Design review of a minibinder against MutT

The target is MutT from Alphaproteobacteria, a NUDIX-family pyrophosphatase that breaks down the oxidized nucleotide 8-oxo-dGTP. Its site is a face of beta strands bordered by loops, an N-terminal stretch and a helix near the C-terminus.

Target sequence: MAPDTRYGRFDMKKVELGAGAPQETQSQFAALCYRSAGKDGVEILLITSRDTGRWIIPKGWPMKGRNGSETALREAFEEAGVEGKPAATPIGVYSYDKVLDNGALQPCIVSVFPVKVSKLRKKYPEVGQRTRRWFKPKKAAEKVNEEELRALLANFAPA

Starting binder, 79 residues: MKTKKEKEEEEEKARKEFREMMKEFLKLMLEQYAKGTLSERTIRLLLSFVLEEAKYLGDEELEKYVKELIEKVEEIKKQ

Co-folded model of the target and the binder:
């Protein structure tokens, strides 16, 4: 049984710890959204970023009242219209540097949660702002920039 | 509806469940680092982040565990 990590003080403190002094490591949660492709295994949903149009997976900052898996699912809904079931435990992490408005680099660690997609909604908060598309695992890996994320996507198999 | 005692017991159980999940996850990430599939930078960022989280929460058991994993990263690096 996946632990329920959503409790008041802890959820609030994970958000605030990440939002402390500039350049301290921050945490994000991401959704590896997948569907069965029959005998072909699985397909992975990627979306385009709003700024550069690069292929990414849905991700975002911690949310008050939500643990990491719930945050990942909510971001997948908001950015890609995903309804589904997130795994309670992440399958991996990757890191990147976020460029801040002042030019400084913010180290970020991103915990990646599989999300089994049951439905793609046609109406959702960011519809029209991003492209969403299914890819086979190795092809999805070719589309993203972060090497550790590439490895997670290329080797993904649901438990 | 719930008493203060019942709420405190639920919170402690949730905290224990989170600690055990985090310990299992960190062990897996250390194994990926040892295999070379997770970078030194990423494992250090992760462990440092969780260490500070454990200190903030007052979770001494998780703090001790993370410190042990930090030592293991140094041991693996020296190999």
């Amino acid at each position: 049984m996946a632990p329920d990590t959503r409790y008041g003080r802890f959820d609030m403190k994970k958000v605030e710890l990440g939002a402390g002094a500039p350049q301290e490591t921050q945490s994000q949660f991401a959704a590896l959204c997948y569907r069965s492709a029959g005998k072909d295994g699985v397909e992975i949903l990627l979306i385009t970023s709003r700024d550069t149009g690069r292929w990414i997976i849905p991700k975002g900052w911690p949310m008050k009242g939500r643990n990491g898996s719930e945050t990942a699912l909510r971001e997948a809904f908001e950015e890609a219209g995903v309804e589904g079931k997130p795994a309670a435990t992440p399958i991996g992490v990757y890191s990147y540097d976020k460029v801040l408005d002042n030019g400084a680099l913010q180290p970020c660690i991103v915990s990646v949660f599989p999300v089994k997609v049951s439905k793609l909604r046609k109406k959702y908060p960011e519809v029209g702002q991003r492209t969403r598309r299914w890819f086979k695992p190795k092809k999805a890996a070719e589309k993203v920039n972060e090497e550790e994320l590439r490895a997670l996507l290329a080797n993904f198999a649901p438990a | 509806m719930k008493t203060k005692k019942e709420k405190e017991e639920e919170e402690e159980k949730a905290r224990k469940e989170f600690r055990e999940m985090m310990k299992e996850f960190l062990k897996l990430m250390l194994e990926q680092y040892a295999k070379g599939t997770l970078s030194e930078r990423t494992i250090r960022l992760l462990l440092s982040f969780v260490l500070e989280e454990a200190k903030y929460l007052g979770d001494e058991e998780l703090e001790k565990y993370v410190k042990e994993l930090i030592e293991k990263v140094e041991e693996i690096k020296k190999q």

The binder lays two helices on this face. The first passes over target Thr89 to Val93, the second covers target Thr25, Ser27, Ser95, Asp97 and Ile109, and the loop between them meets target Glu148. All structures and outcomes are inferred from a computer model of the interface, not measured. Each round alters the template, the best design so far, and every swap is in the binder.

Round 1 makes Lys4Pro, at a lysine early in the first helix with no lasting target contact. Predicted binding is unchanged, and the template stays. Proline also sits clear of the target, and a helix's first turn probably accommodates its ring easily.

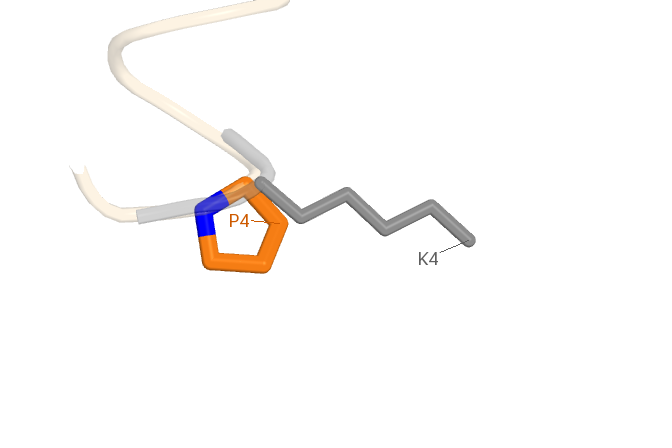
Lys4Pro with the old binder overlaid on the new pose, old side chain gray and new orange; target residues, blue in close-ups, are too distant to appear. Only one of the repeated predictions is pictured each time, with dashes for its possible hydrogen bonds; the discussion ignores those that don't recur across predictions.

Round 2 tries Phe25Leu + Leu46Tyr. Binder Phe25, in the first helix, rests on target Pro90 and Gly92, while binder Leu46, in the second, grazes target Val93 and Ile109. The pair is predicted to be damaging and is dropped. In a shifted pose, the leucine meets target Pro90 and Val93 and the tyrosine meets target Ile109. A bulky, partly polar ring may suit that hydrophobic spot poorly, but neither swap is isolated.

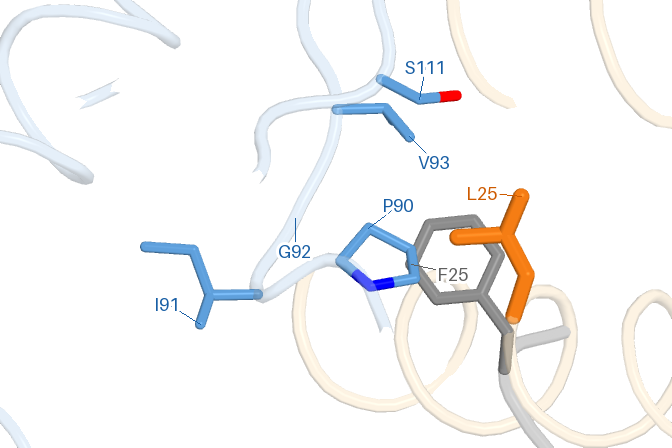
Phe25Leu beside target Pro90, Gly92, Val93 and Ser111.

Round 3 brings Arg41Asp + Leu57Val to the second helix. The arginine forms a salt bridge with target Asp97, and the leucine has no regular partner. Predicted binding is greatly reduced. Neither new residue holds a target contact. The likely cause is the lost bridge, with a negative charge now placed near another.

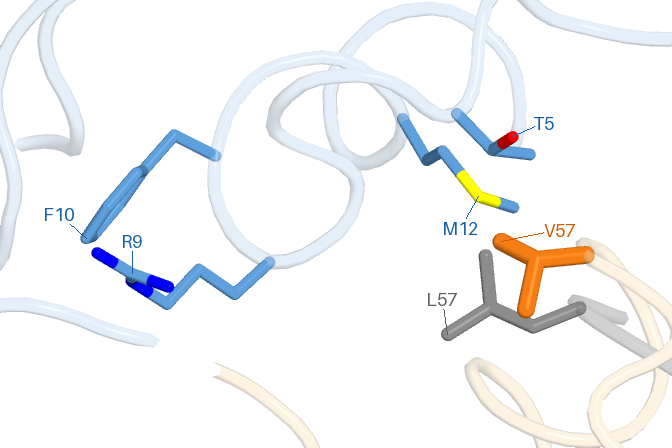
Leu57Val with target Thr5, Arg9, Phe10 and Met12.

Round 4 tests Thr42Phe + Leu57Tyr. The threonine, in the second helix, lies against target Tyr94 and hydrogen bonds to target Ser95 and Glu148, while the leucine lacks a stable contact. Together the swaps are predicted to be severely damaging. The binder can no longer be placed reliably, so its new contacts are unknown. Plausibly, a large ring with no hydroxyl cannot fit the threonine's small polar site.

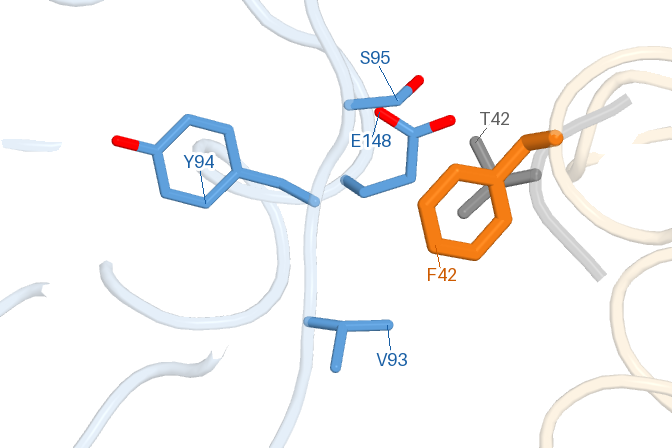
Thr42Phe with target Val93, Tyr94, Ser95 and Glu148.

Round 5 makes Phe25Ile alone, replacing the ring over target Pro90 and Gly92. Predicted binding is improved, and this becomes the template. Isoleucine only brushes target Pro90, Val93 and Ser111, but the binder shifts and its Leu28 settles on target Pro90, Ile91 and Gly92. The benefit seems to come from a smaller hydrophobic residue letting the helix reseat.

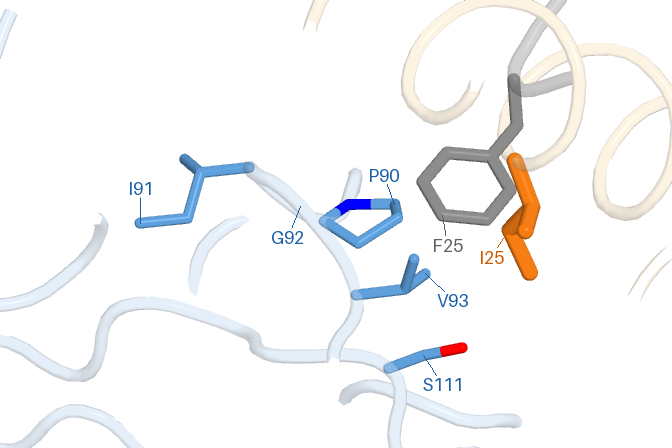
Phe25Ile near target Pro90, Gly92, Val93 and Ser111.

Round 6 tries Leu28Tyr, at the first-helix leucine now covering target Pro90 to Gly92. Predicted binding is sharply reduced. Tyrosine merely skims target Ile91, and the pose moves. Binder Gln32 loses its hydrogen bond to the backbone of target Val93, and binder Thr37 leaves target Ala151. The ring is probably too large for the helix to lie close to this strand.

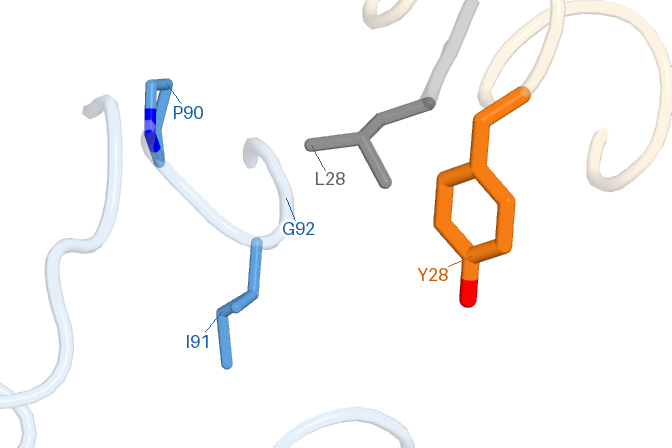
Leu28Tyr with target Pro90, Ile91 and Gly92.

Round 7 combines Arg41Met + Leu46Phe. The arginine pairs with target Asp97, and the leucine leans on target Ile109. The combination is predicted to be highly damaging. Methionine finds no partner, while phenylalanine keeps the leucine's contact in an altered pose. As in round 3, the missing salt bridge is a likely cause, though extra bulk at position 46 may contribute.

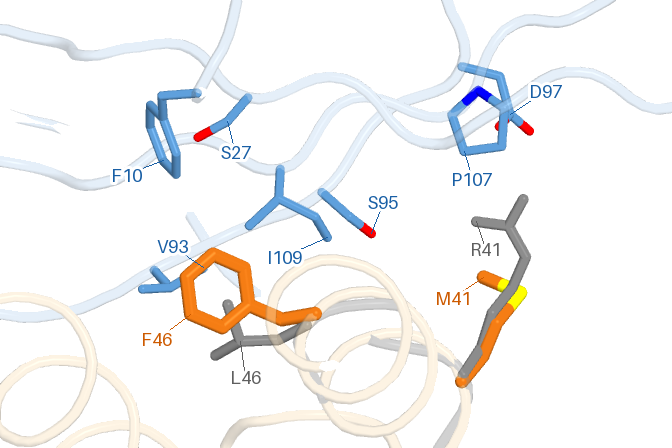
Arg41Met + Leu46Phe with target Val93, Ser95, Asp97 and Ile109.

Round 8 tests Met21Val + Leu28Tyr in the first helix. The methionine touches target Pro90, and the leucine spans target Pro90 to Gly92. Predicted binding is again much reduced. Valine makes no lasting contact, tyrosine just grazes target Ile91, and binder Gln32 and Thr37 lose the same contacts as in round 6. The tyrosine alone could account for this.

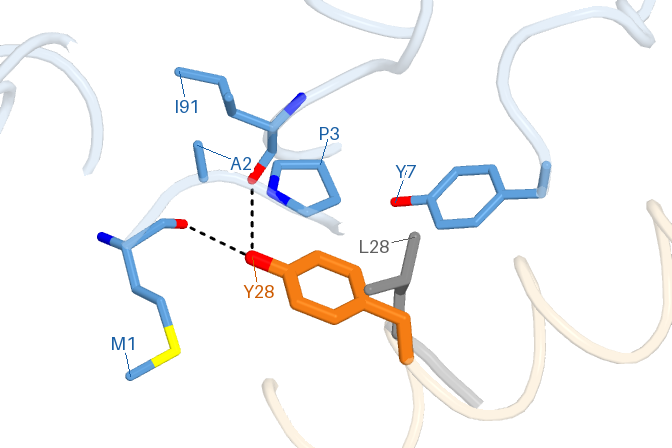
Leu28Tyr, with the old binder overlaid on the new pose, near target Met1, Ala2, Pro3, Tyr7 and Ile91.

Round 9 makes Leu28Val + Phe49Tyr. The leucine covers target Pro90 to Gly92, and the second-helix phenylalanine lies on target Thr25 and Ser27. The pair is predicted to be advantageous, and both swaps enter the template. Each new residue keeps its predecessor's partners, while a shift brings binder Ile25 against target Ser111 and binder Leu46 against target Val93. Valine may allow a closer fit, and tyrosine may suit its polar neighbours, but their contributions cannot be separated.

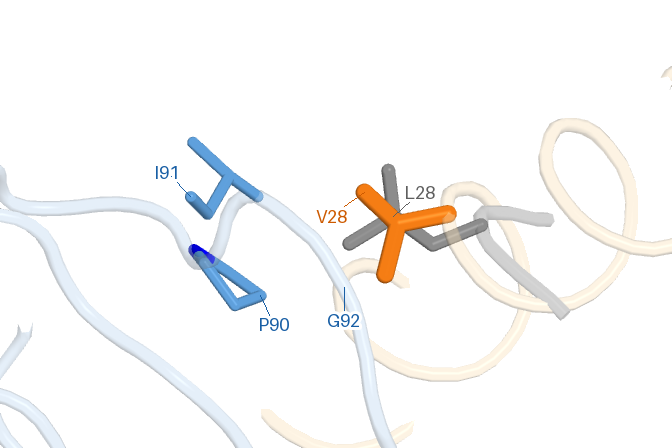
Leu28Val with target Pro90, Ile91 and Gly92.

Round 10 tries Ser39Tyr + Leu57Tyr. The loop serine hydrogen bonds to target Glu148 through both backbone and side chain, and the leucine brushes target Pro3. Predicted binding is unchanged, so neither is kept. Binder Tyr39 retains the backbone bond and lies against target Glu147 and Glu148, while binder Tyr57 reaches target Asp4. The added packing may offset the lost side-chain bond.

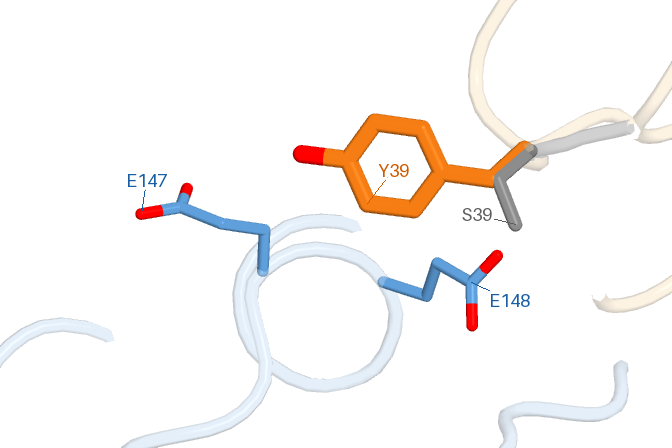
Ser39Tyr beside target Glu147 and Glu148.

Round 11 tests Ile25Asn, where the isoleucine rests against target Ser111. Predicted binding is reduced. Asparagine hydrogen bonds to that serine and touches target Val93, which loses its contact with binder Leu46. The new bond probably does not repay the cost of taking an amide out of water into a largely hydrophobic setting.

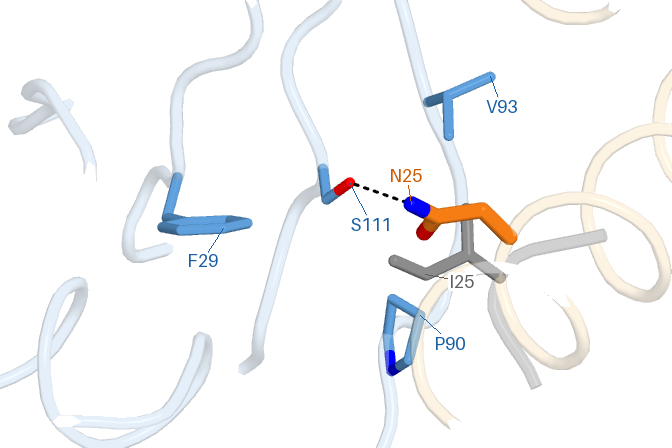
Ile25Asn with target Phe29, Pro90, Val93 and Ser111.

Round 12 makes Lys5Ala, at a first-helix lysine with no steady partner on the target. The swap is predicted to be tolerated, and the template stands. Although the pose moves, alanine makes no contact either, which suggests the position matters little.

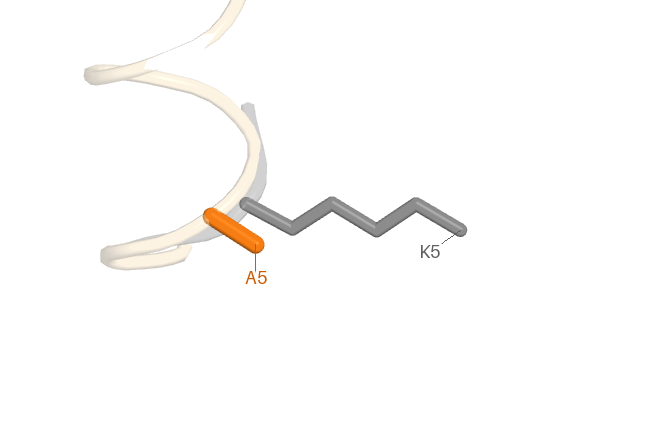
Lys5Ala, with no target residue near enough to draw.

Round 13 combines Glu24Asp + Met29Ala in the first helix. The glutamate touches target Thr89, while the methionine by now has no stable contact. Predicted binding is improved, giving a new template. Aspartate rests on target Pro90, and alanine lightly touches target Val93. Shorter side chains may help the helix lie against the sheet, but these modest contact changes do not clearly explain the gain or assign it to either swap.

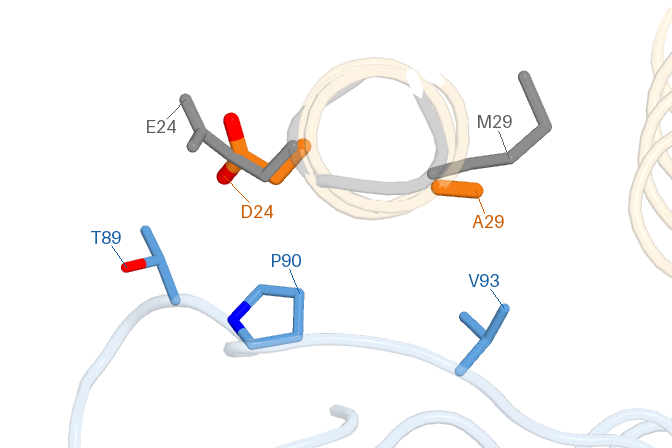
Glu24Asp + Met29Ala with target Thr89, Pro90 and Val93.

Round 14 tries Met21Glu + Val50Thr. The methionine now lies on target Phe29, and the second-helix valine has no regular target contact. Predicted binding stays about level, and the pair is set aside. Glutamate hydrogen bonds to target Tyr7 and the backbone of target Gly68, while threonine remains unengaged. The new bonds may be balanced by losses, including the packing and hydrogen bond between binder Glu53 and target Arg9.

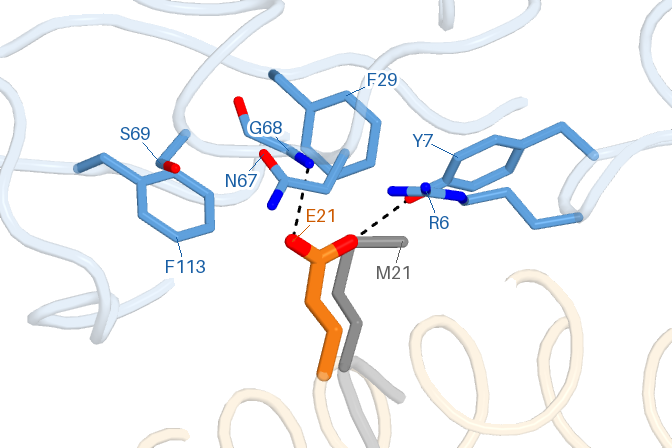
Met21Glu with target Tyr7, Phe29, Asn67 and Gly68.

Round 15 tests Met21Glu + Thr42Ser. The methionine contacts target Phe29, and the threonine both fits against and hydrogen bonds to target Ser95 and Glu148. The pair is predicted to be tolerated, without displacing the template. Glutamate meets target Asn67 and bonds to the backbone of target Gly68. Serine gives up the packing but keeps the hydrogen bonds, suggesting that the hydroxyl is what counts at position 42.

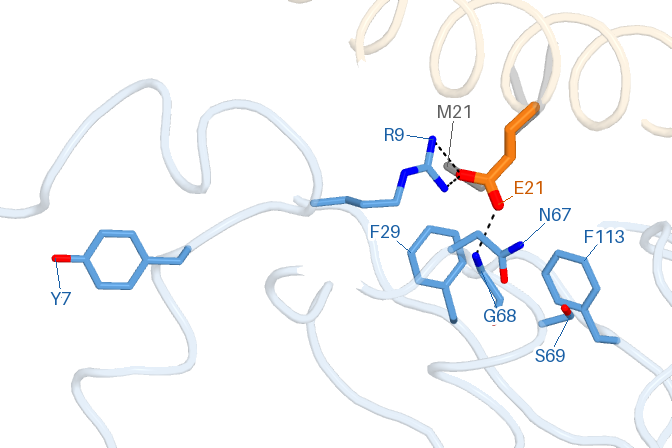
Met21Glu near target Phe29, Asn67, Gly68 and Phe113.

Round 16 makes Asp24Ile + Thr42Ser. The aspartate sits on target Pro90, and the threonine bonds to target Ser95 and Glu148. Predicted binding is unchanged, and the template is retained. Isoleucine takes over the proline contact and serine again preserves the hydrogen bonds, so position 24 appears not to need a charge.

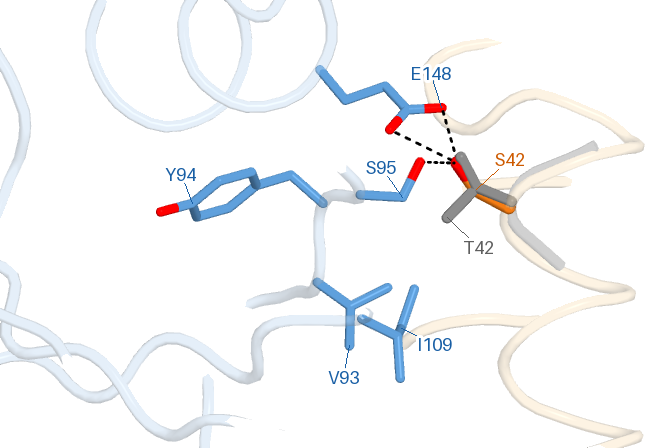
Thr42Ser with target Tyr94, Ser95, Ile109 and Glu148.

The best design is the template from round 13, carrying Glu24Asp + Phe25Ile + Leu28Val + Met29Ala + Phe49Tyr. Its predicted binding is greatly improved over the start, and its interface is modelled with confidence.

Final sequence: MKTKKEKEEEEEKARKEFREMMKDILKVALEQYAKGTLSERTIRLLLSYVLEEAKYLGDEELEKYVKELIEKVEEIKKQ

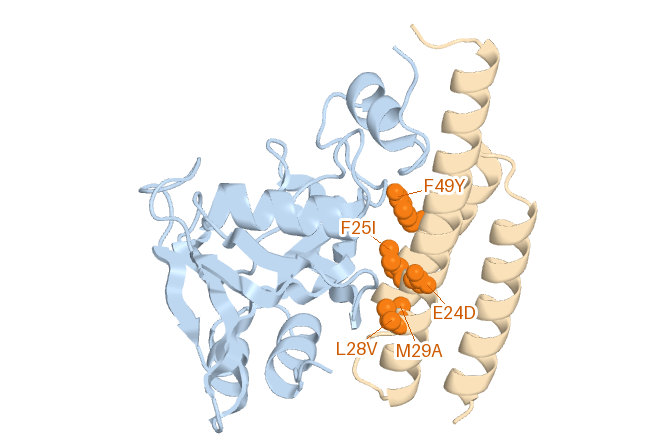
The final complex, target pale blue and binder pale orange, with side chains that differ from the start as orange spheres.

The predictions favor compact side chains where the first helix crosses target Pro90 to Val93: isoleucine at binder position 25 and valine at 28, alongside alanine at 29, with binder Gln32 bonding to the target backbone. On the second helix they favor arginine at 41 facing target Asp97, and threonine or serine at 42 bridging target Ser95 and Glu148. That glutamate also accepts a bond from the binder's backbone at 39.

In the best model, binder Leu45 and Leu46 cover target Ile109, and an aromatic ring at 49 lies on target Thr25 and Ser27. Binder Glu17 pairs with target Arg6, and binder Glu53 with target Arg9 and Lys13, though neither acid is tested by a swap. Binder positions 4, 5, 21, 24, 39, 50 and 57 each accept some change.

The predictions argue against tyrosine at 28 and asparagine at 25. They also disfavor losing the positive charge at 41 or placing aromatic rings at 42 or 46, although that evidence comes only from paired swaps.